# An antibody against an OmpA family protein, mutation by mutation

The target was an OmpA family protein from Burkholderiales bacteria, possibly just one domain of it. The binder was an antibody Fv, made of heavy and light variable domains.

Target sequence: MVRALKPPPVRSRGLGRSLMVERAQIDLTVEFDFDSARLRPESLPLLDRLASAMKSDGLKGLRFRIEGHTDAVGSPDYNMKLSNRRAQSVGDFLGVQGVDQARLESVGKGASEPIVPADPLAAANRRVRIVTIE

Starting antibody: VH: QVQLVESGGGVVQPGRSLRLSCAASGFTFSDSNMHWVRQAPGKGLEWVAIIWAGGGSTYYADSVKGRFTISRDNSKNTLHLQMNSLRAEDTAIYYCARENYRLEGYGGLEYIDVWGQGTTVTVSS VL: QSVLTQPPSVSEAPRQRVTISCSGSSSNKRIREINWYQQFPGKAPKLLIYYDDERASGVSDRFSGSKSGTSASLAISGLQSEDEAYYYCAAELFAFGVWVFGGGTKLTVL

In silico complex, binder last:
């Protein structure tokens, strides 16, 4: 977790300069109750490890965006609202585990950014993405 | 008519065990998440534990973790609470409670909707 | 300290309106959707309001709930002696099936 969320240095090497900014991010399978923003207990160990990583020397002082993602089942408006609530649930849990809420931004993406674009209904699209931000 | 009936309460010495039961009727028990909530004499309500409908997942309040075990028998529509290493602080009325949910424009909304009448546990030194 | 803070008691005359407040107590926690329960002495709690403002089946429209930011309220209009009871707010903490209750408010009808 720490390595995946640690921002890479923005550098040019050699004679060419490239303005490459790689986003430090991870995709997590966070279990929720059916059609709910309620976290399932199977996900708590993963989120505890995430909270520990965010508090570690390698990541302290960084800010993160918590993104909720759905598959394409259901209306876009419904999926946006559900994903937003799910992202907020993860953020709230991290806060209880000692991550400063000021370091966290929770947002829903609905089905707008599938990880498997060729199959918008795939279960892999149902995920929480953690993105390091400034 | 949805009904929850607790039993198994009593007077016990500190360090002993008790097993509470809750008989459920009038709904599809196996579809519902179930809770125990307790109330010490003259005090407010304190959540104790949840057991999920599927998979048998559980979670506990810190005050009881490692001492209490929530379980269910879906074939008999019963919920249980095994209480080990009882302390004076565990003296309370123990309520069995059903969780319900309603679909709204915001997704599912969970809430505790039905309570049993409670069974009294007294831990007396 | 309770995560949800309620006044220990409120009182009002018959046929008047009373409100009972419920506030989150920590800056690191958002107050979630609030449920309200009525409990008469020696009886089990009964659901009045869920999801901040939805009345449970069979509950009089004299009972209403509202929430603004970190504070929620139960309002009871047309007070009757039968409304004299303890009232508890409750919310899901951490969004994973853990519930917290306010300390309860004793309503006295004068």

The site combined a target loop, Asp33 to Arg40, a short helical stretch containing Pro41 and Leu44, and a helical face running from Tyr78 to Val96. Antibody residues are labelled heavy or light here and numbered sequentially along each chain.

All structures and binding effects below were computed, not measured. Each step mutated the best design so far and was judged against it.

## The target loop and the neighbouring helix

The first step paired heavy G108S with heavy E110H, and the predicted effect on binding was unfavorable. Both positions lay in CDR-H3, the heavy chain's third binding loop. Neither the starting antibody nor this variant could be placed reliably on the target, so contacts offered no explanation. The starting sequence stayed.

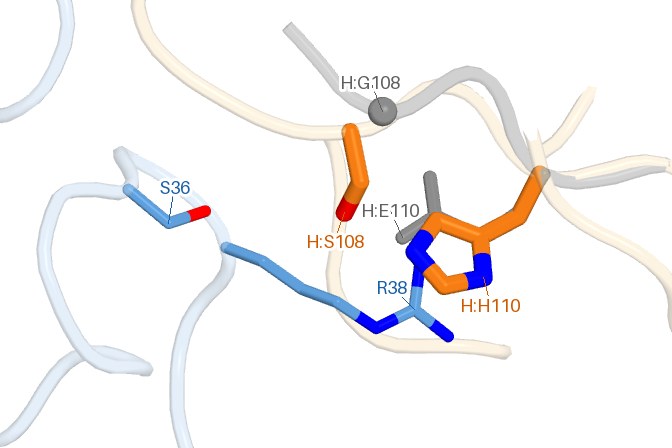
Heavy E110H and G108S near target Ser36 and Arg38, with the old binder overlaid on the new pose; close-ups show old side chains in gray, new ones in orange and target residues in blue. Dashes in these pictures mark polar contacts in a single prediction; the text follows the consensus of the predictions, so the two can differ.

With light F94V and light G97P, both in CDR-L3, the antibody was expected to bind far more strongly. A well-defined pose emerged, with light Val94 against target Ser89 and Asp92, and light Pro97 against target Arg38. Proline restricts a backbone that glycine leaves flexible, so it may have set the loop's shape, while valine may have fitted the helix more easily than phenylalanine. Their contributions could not be separated, and both were carried forward.

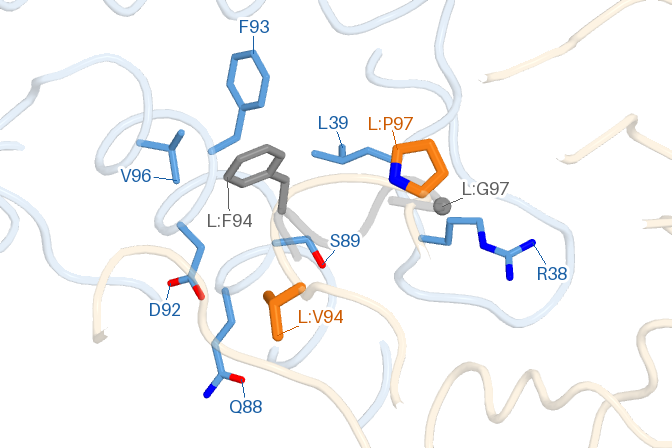
Light F94V and G97P with target residues including Arg38, Ser89 and Asp92.

## CDR-H3 and the light chain along the helical face

Heavy G107Y together with light R30Q appeared to compromise binding in the model. The backbone of heavy Gly107 had hydrogen-bonded to target Arg85; tyrosine instead leaned on target Tyr78 and Leu82. In CDR-L1, light Arg30 had formed a salt bridge with target Asp92, which neutral glutamine could only rest against. Heavy Trp52 also lost its packing on target Arg38. The new aromatic contact apparently did not repay these losses, and the pair was dropped.

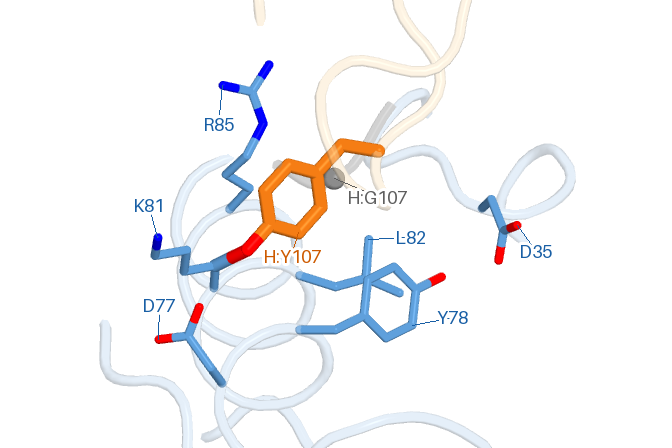
Heavy G107Y beside target Tyr78, Lys81, Leu82 and Arg85.

The next step, heavy G107H with light A95G, was predicted to hurt binding badly. Histidine only grazed target Arg85, without the backbone hydrogen bond. Light Ala95 had packed on target Asp92 and Phe93, but glycine, lacking the methyl group, made only faint contacts. Heavy Trp52 slipped off target Arg38 and light Arg32 off target Ala37, suggesting a wider loosening. Neither mutation was kept.

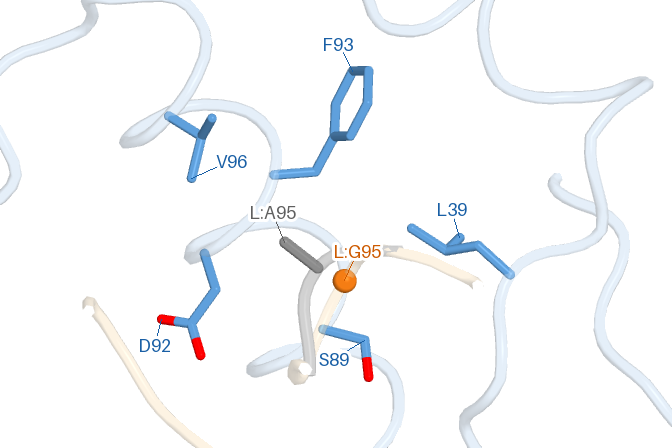
Light A95G near target Leu39, Ser89, Asp92 and Phe93.

The computed effect of heavy Y106L and G107N with light R30K and V94L was strongly detrimental. Heavy Asn107 hydrogen-bonded to target Tyr78 and the backbone of Leu82, but heavy positions 106 and 107 both gave up backbone bonds to target Arg85. Light Lys30 kept a positive charge yet made no salt bridge with target Asp92, and light Leu94 held target Asp92 but not Ser89. Heavy Trp52 again left target Arg38. Even conservative swaps can miss a contact's geometry, and the set was discarded.

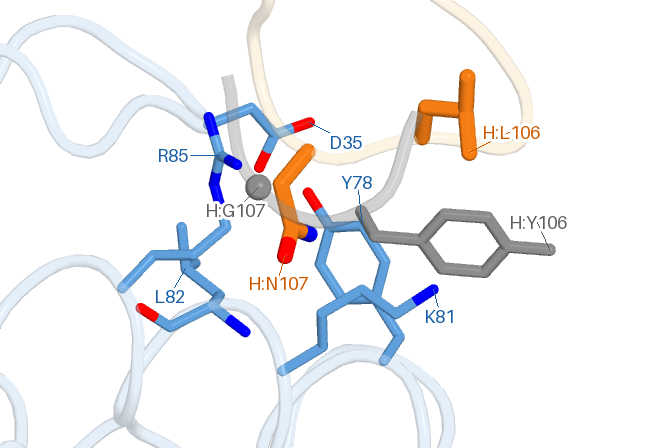
Heavy G107N and Y106L with target Tyr78, Lys81, Leu82 and Arg85.

Light P97Q, tried alone, came out sharply negative for predicted binding. Proline had packed on target Arg38, and with glutamine the antibody no longer settled into a dependable pose. This isolated light Pro97 as important, plausibly because its ring both shaped CDR-L3 and offered a compact surface to the arginine. Proline stayed.

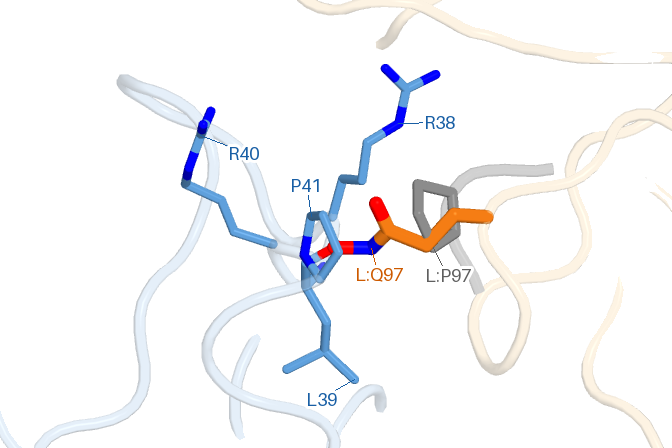
Light P97Q near target Arg38, Leu39, Arg40 and Pro41.

Heavy Y106M had essentially no effect on modelled binding. The tyrosine had packed on target Lys81 and bonded to Arg85 through its backbone, whereas methionine made no consistent contact. Those interactions therefore looked dispensable, and heavy position 106 seemed an unlikely sole cause of the earlier loss with leucine there. With nothing gained, tyrosine remained.

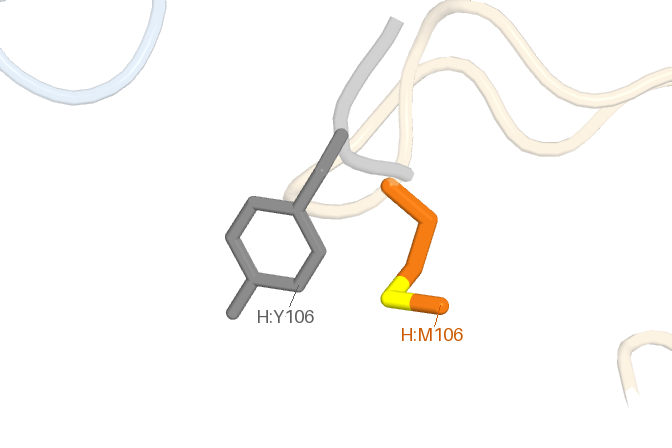
Heavy Y106M, with the old binder overlaid on the new pose and no target residue close enough to draw.

An antibody carrying heavy G105S and G107I with light R32K and P97F was expected to bind far more weakly than the best design so far. Heavy Ser105 lost glycine's slight touch on target Tyr78, and heavy Ile107 lacked the bond to target Arg85. Light Arg32 had hydrogen-bonded to target Ser89 and the Ala37 backbone; lysine did neither and sat near the like charge of target Arg38.

Light Phe97 spread across target Arg38 to Pro41 and onto Leu44, but heavy Tyr59 lost target Leu44 and light Phe96 lost target Phe93. The large ring may have displaced its neighbours, though it was not tested alone. The set was dropped.

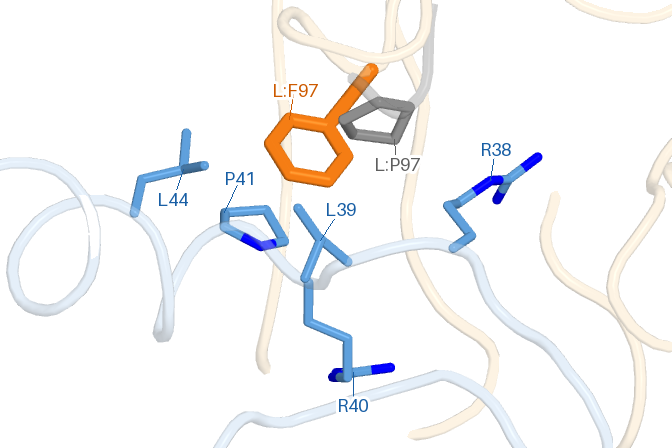
Light P97F against target Arg38, Leu39, Arg40, Pro41 and Leu44.

## The edges at target Val96 and Asp35

Light K29Y appeared to boost binding in the predictions. The CDR-L1 lysine had made no lasting contact, while tyrosine packed on target Val96. An aromatic ring suits such a nonpolar patch better than a flexible, charged side chain, which probably explained the gain. The mutation joined the best design so far.

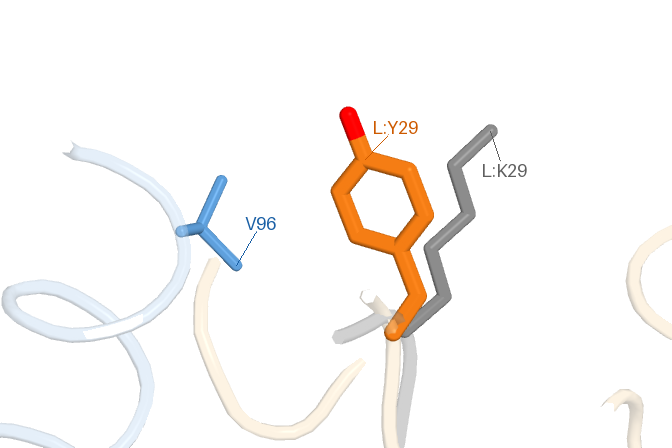
Light K29Y beside target Val96.

Heavy N33S, A53K and G107A, combined with light F96L, were also predicted to help. Heavy Gly107 had only brushed the target in the preceding model. Alanine packed on target Tyr78, Lys81 and Leu82 and made the backbone bond to Arg85, which none of the larger replacements had managed. Nearby, heavy Tyr101, Leu103 and Gly108 gained contacts with target Phe34 or Asp35.

Heavy Ser33 just reached target Arg38, heavy Lys53 just reached target Asp33, and light Leu96 kept target Phe93 but released Val96. Target Asp33 lost its contacts with heavy Trp52, along with a potentially repulsive closeness to heavy Glu110. A better-seated CDR-H3 was a plausible explanation, but no single mutation could take the credit. All four were carried forward.

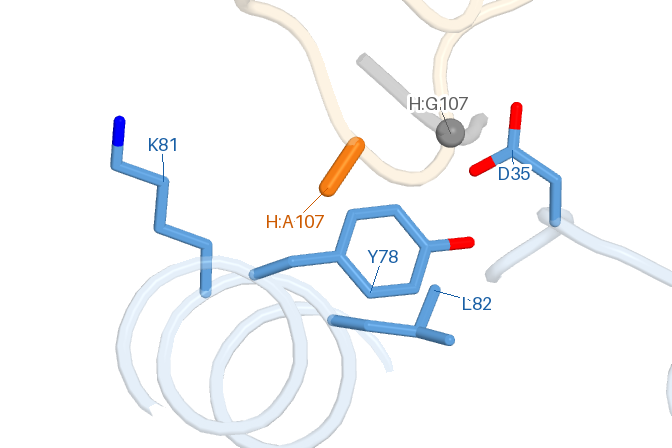
Heavy G107A with target Asp35, Tyr78, Lys81 and Leu82.

The computed effect of heavy Y101I was neutral. Like tyrosine, isoleucine packed on target Asp35, and it also reached Ser36. Heavy Glu110 gained a salt bridge with target Arg38, while heavy Leu103 lost target Phe34 and heavy Gly108 lost a hydrogen bond to target Asp35. The changes may have cancelled, and tyrosine was retained.

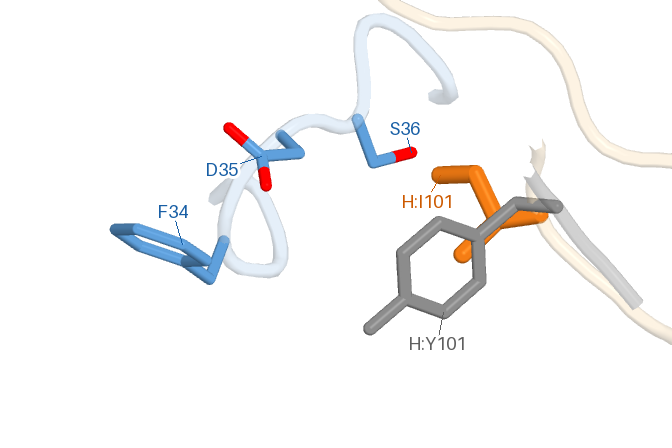
Heavy Y101I near target Phe34, Asp35 and Ser36.

## Around target Arg85, Arg38 and the loop

Light E33P with light A95T was strongly negative for modelled binding. Light Glu33 had formed a salt bridge with target Arg85, and light Ala95 had sat against target Asp92. The variant had no reliable pose. Proline removed the charge and could have distorted CDR-L1, while branched threonine may have crowded the helix. Both were rejected.

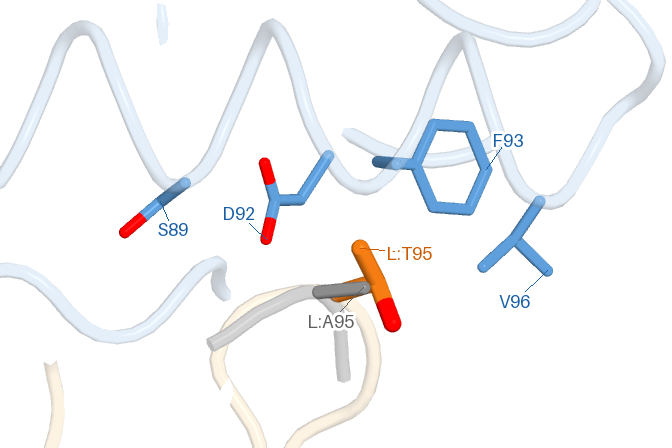
Light A95T overlaid on the earlier design's pose, near target Ser89, Asp92, Phe93 and Val96.

Heavy S33D and E99D with light R32G and P97G had a very unfavorable predicted effect. Heavy Ser33, Glu99 and light Pro97 had all approached target Arg38, the glutamate through a salt bridge, and light Arg32 had bonded to target Ala37 and Ser89. Afterwards the pose was uncertain. Aspartate may have been too short to replace glutamate, and the glycines removed contacting side chains altogether. None was kept.

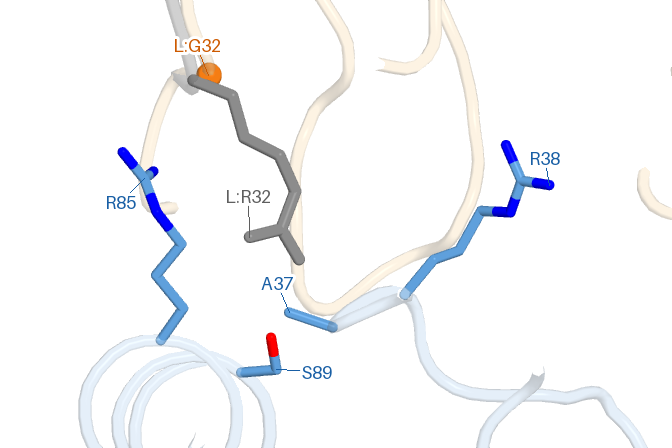
Light R32G overlaid on the earlier design's pose, near target Ala37, Arg38, Arg85 and Ser89.

With heavy E99I, Y101D and Y106L plus light P97D, the antibody was expected to bind far less well. Again it could not be placed with confidence. Heavy Glu99's charge and light Pro97's ring, both partners of target Arg38, were gone. Aspartate at heavy position 101, where tyrosine had packed on target Asp35, also risked repulsion. Heavy Tyr106 had made only glancing contacts and probably mattered less. The set was discarded.

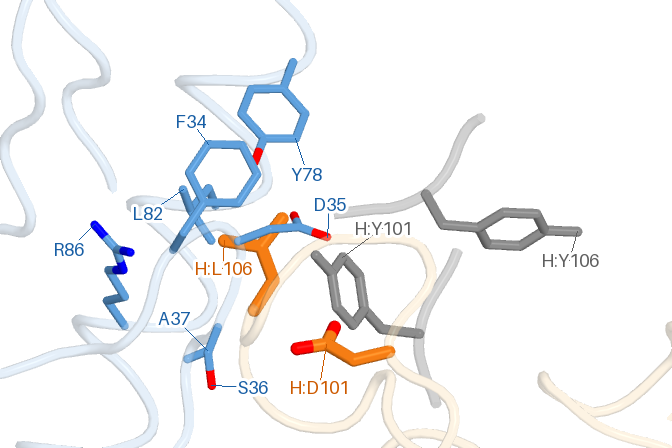
Heavy Y106L and Y101D overlaid on the earlier design's pose, near target Phe34, Asp35 and Tyr78.

Heavy W52Y and L109P with light P97G and W99Y appeared to compromise modelled binding severely. In CDR-H2, heavy Tyr52 kept tryptophan's packing on target Arg38 and Pro41, lost Arg40 and bonded to the Leu39 backbone. Heavy Pro109 still packed on target Arg85, and light Tyr99 remained marginal, but light Gly97 only skimmed target Arg38. CDR-H3 lost contacts with target Phe34, Asp35 and Tyr78.

New salt bridges, from heavy Glu110 to target Arg38 and light Arg32 to target Asp92, evidently did not compensate. The mutations were dropped.

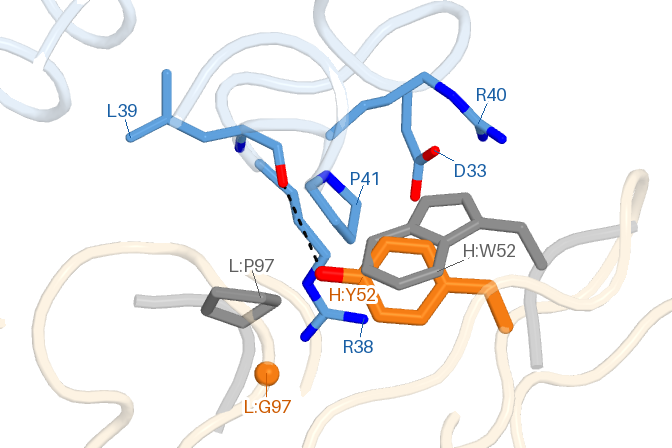
Heavy W52Y and light P97G with target Arg38, Leu39, Arg40 and Pro41.

Heavy L103H was predicted to make little difference. Leucine had packed on target Phe34 and Asp35; histidine traded Phe34 for Tyr78 and hydrogen-bonded to Asp35. Heavy Trp52 gained a bond to target Asp33, while heavy Gly108 lost one to target Asp35. It looked like an even exchange, and leucine stayed.

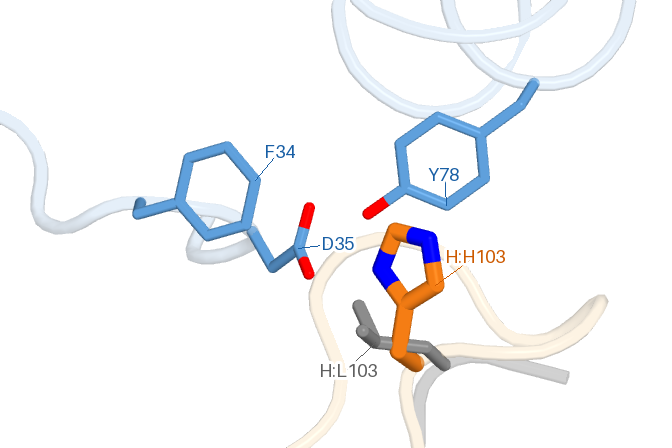
Heavy L103H among target Phe34, Asp35 and Tyr78.

## The whole interface

The best design overall carried heavy N33S, A53K and G107A with light K29Y, F94V, F96L and G97P. It had a confidently modelled interface and was predicted to bind far better than the start.

Final antibody: VH: QVQLVESGGGVVQPGRSLRLSCAASGFTFSDSSMHWVRQAPGKGLEWVAIIWKGGGSTYYADSVKGRFTISRDNSKNTLHLQMNSLRAEDTAIYYCARENYRLEGYAGLEYIDVWGQGTTVTVSS VL: QSVLTQPPSVSEAPRQRVTISCSGSSSNYRIREINWYQQFPGKAPKLLIYYDDERASGVSDRFSGSKSGTSASLAISGLQSEDEAYYYCAAELVALPVWVFGGGTKLTVL

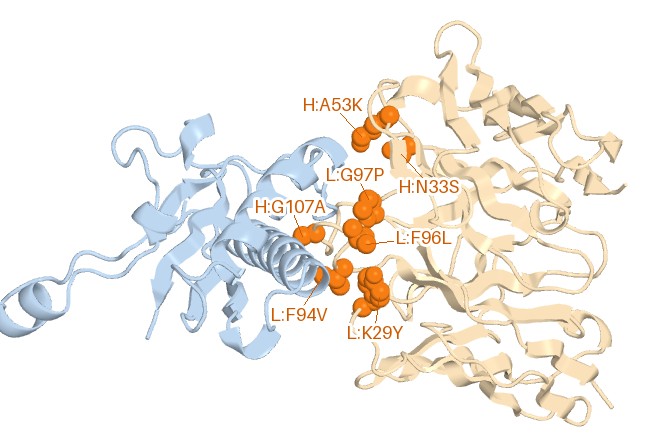
The final complex, with the target in pale blue, the antibody in pale orange and side chains that differ from the start as orange spheres.

## What this target wants

The predictions favored surrounding target Arg38 with acids and rings: heavy Glu99 and light Glu92 for salt bridges, heavy Trp52 and light Pro97 for packing. The proline had the clearest support, since every variant without it, once it was in place, fared much worse. Beside this cluster, heavy Ser57 hydrogen-bonded to target Arg40 and Glu42, and heavy Tyr59 covered target Pro41 and Leu44.

Along the helix, the models favored complementary charges, with light Glu33 facing target Arg85 and light Arg30 facing target Asp92, while light Arg32 linked target Ala37 and Ser89. Compact nonpolar residues suited light positions 94 and 95, with leucine at light 96 on target Phe93 and an aromatic at light 29 on target Val96. Heavy position 107 did best with a small side chain and its backbone bonded to target Arg85. Heavy positions 101, 103 and 106 each tolerated a substitution.

The predictions argued against replacing light Pro97 and, less directly because those mutations came in groups, against adding bulk at heavy 107, altering light Ala95, or shortening or neutralizing the charged partners. New contacts were seldom a good trade for established ones.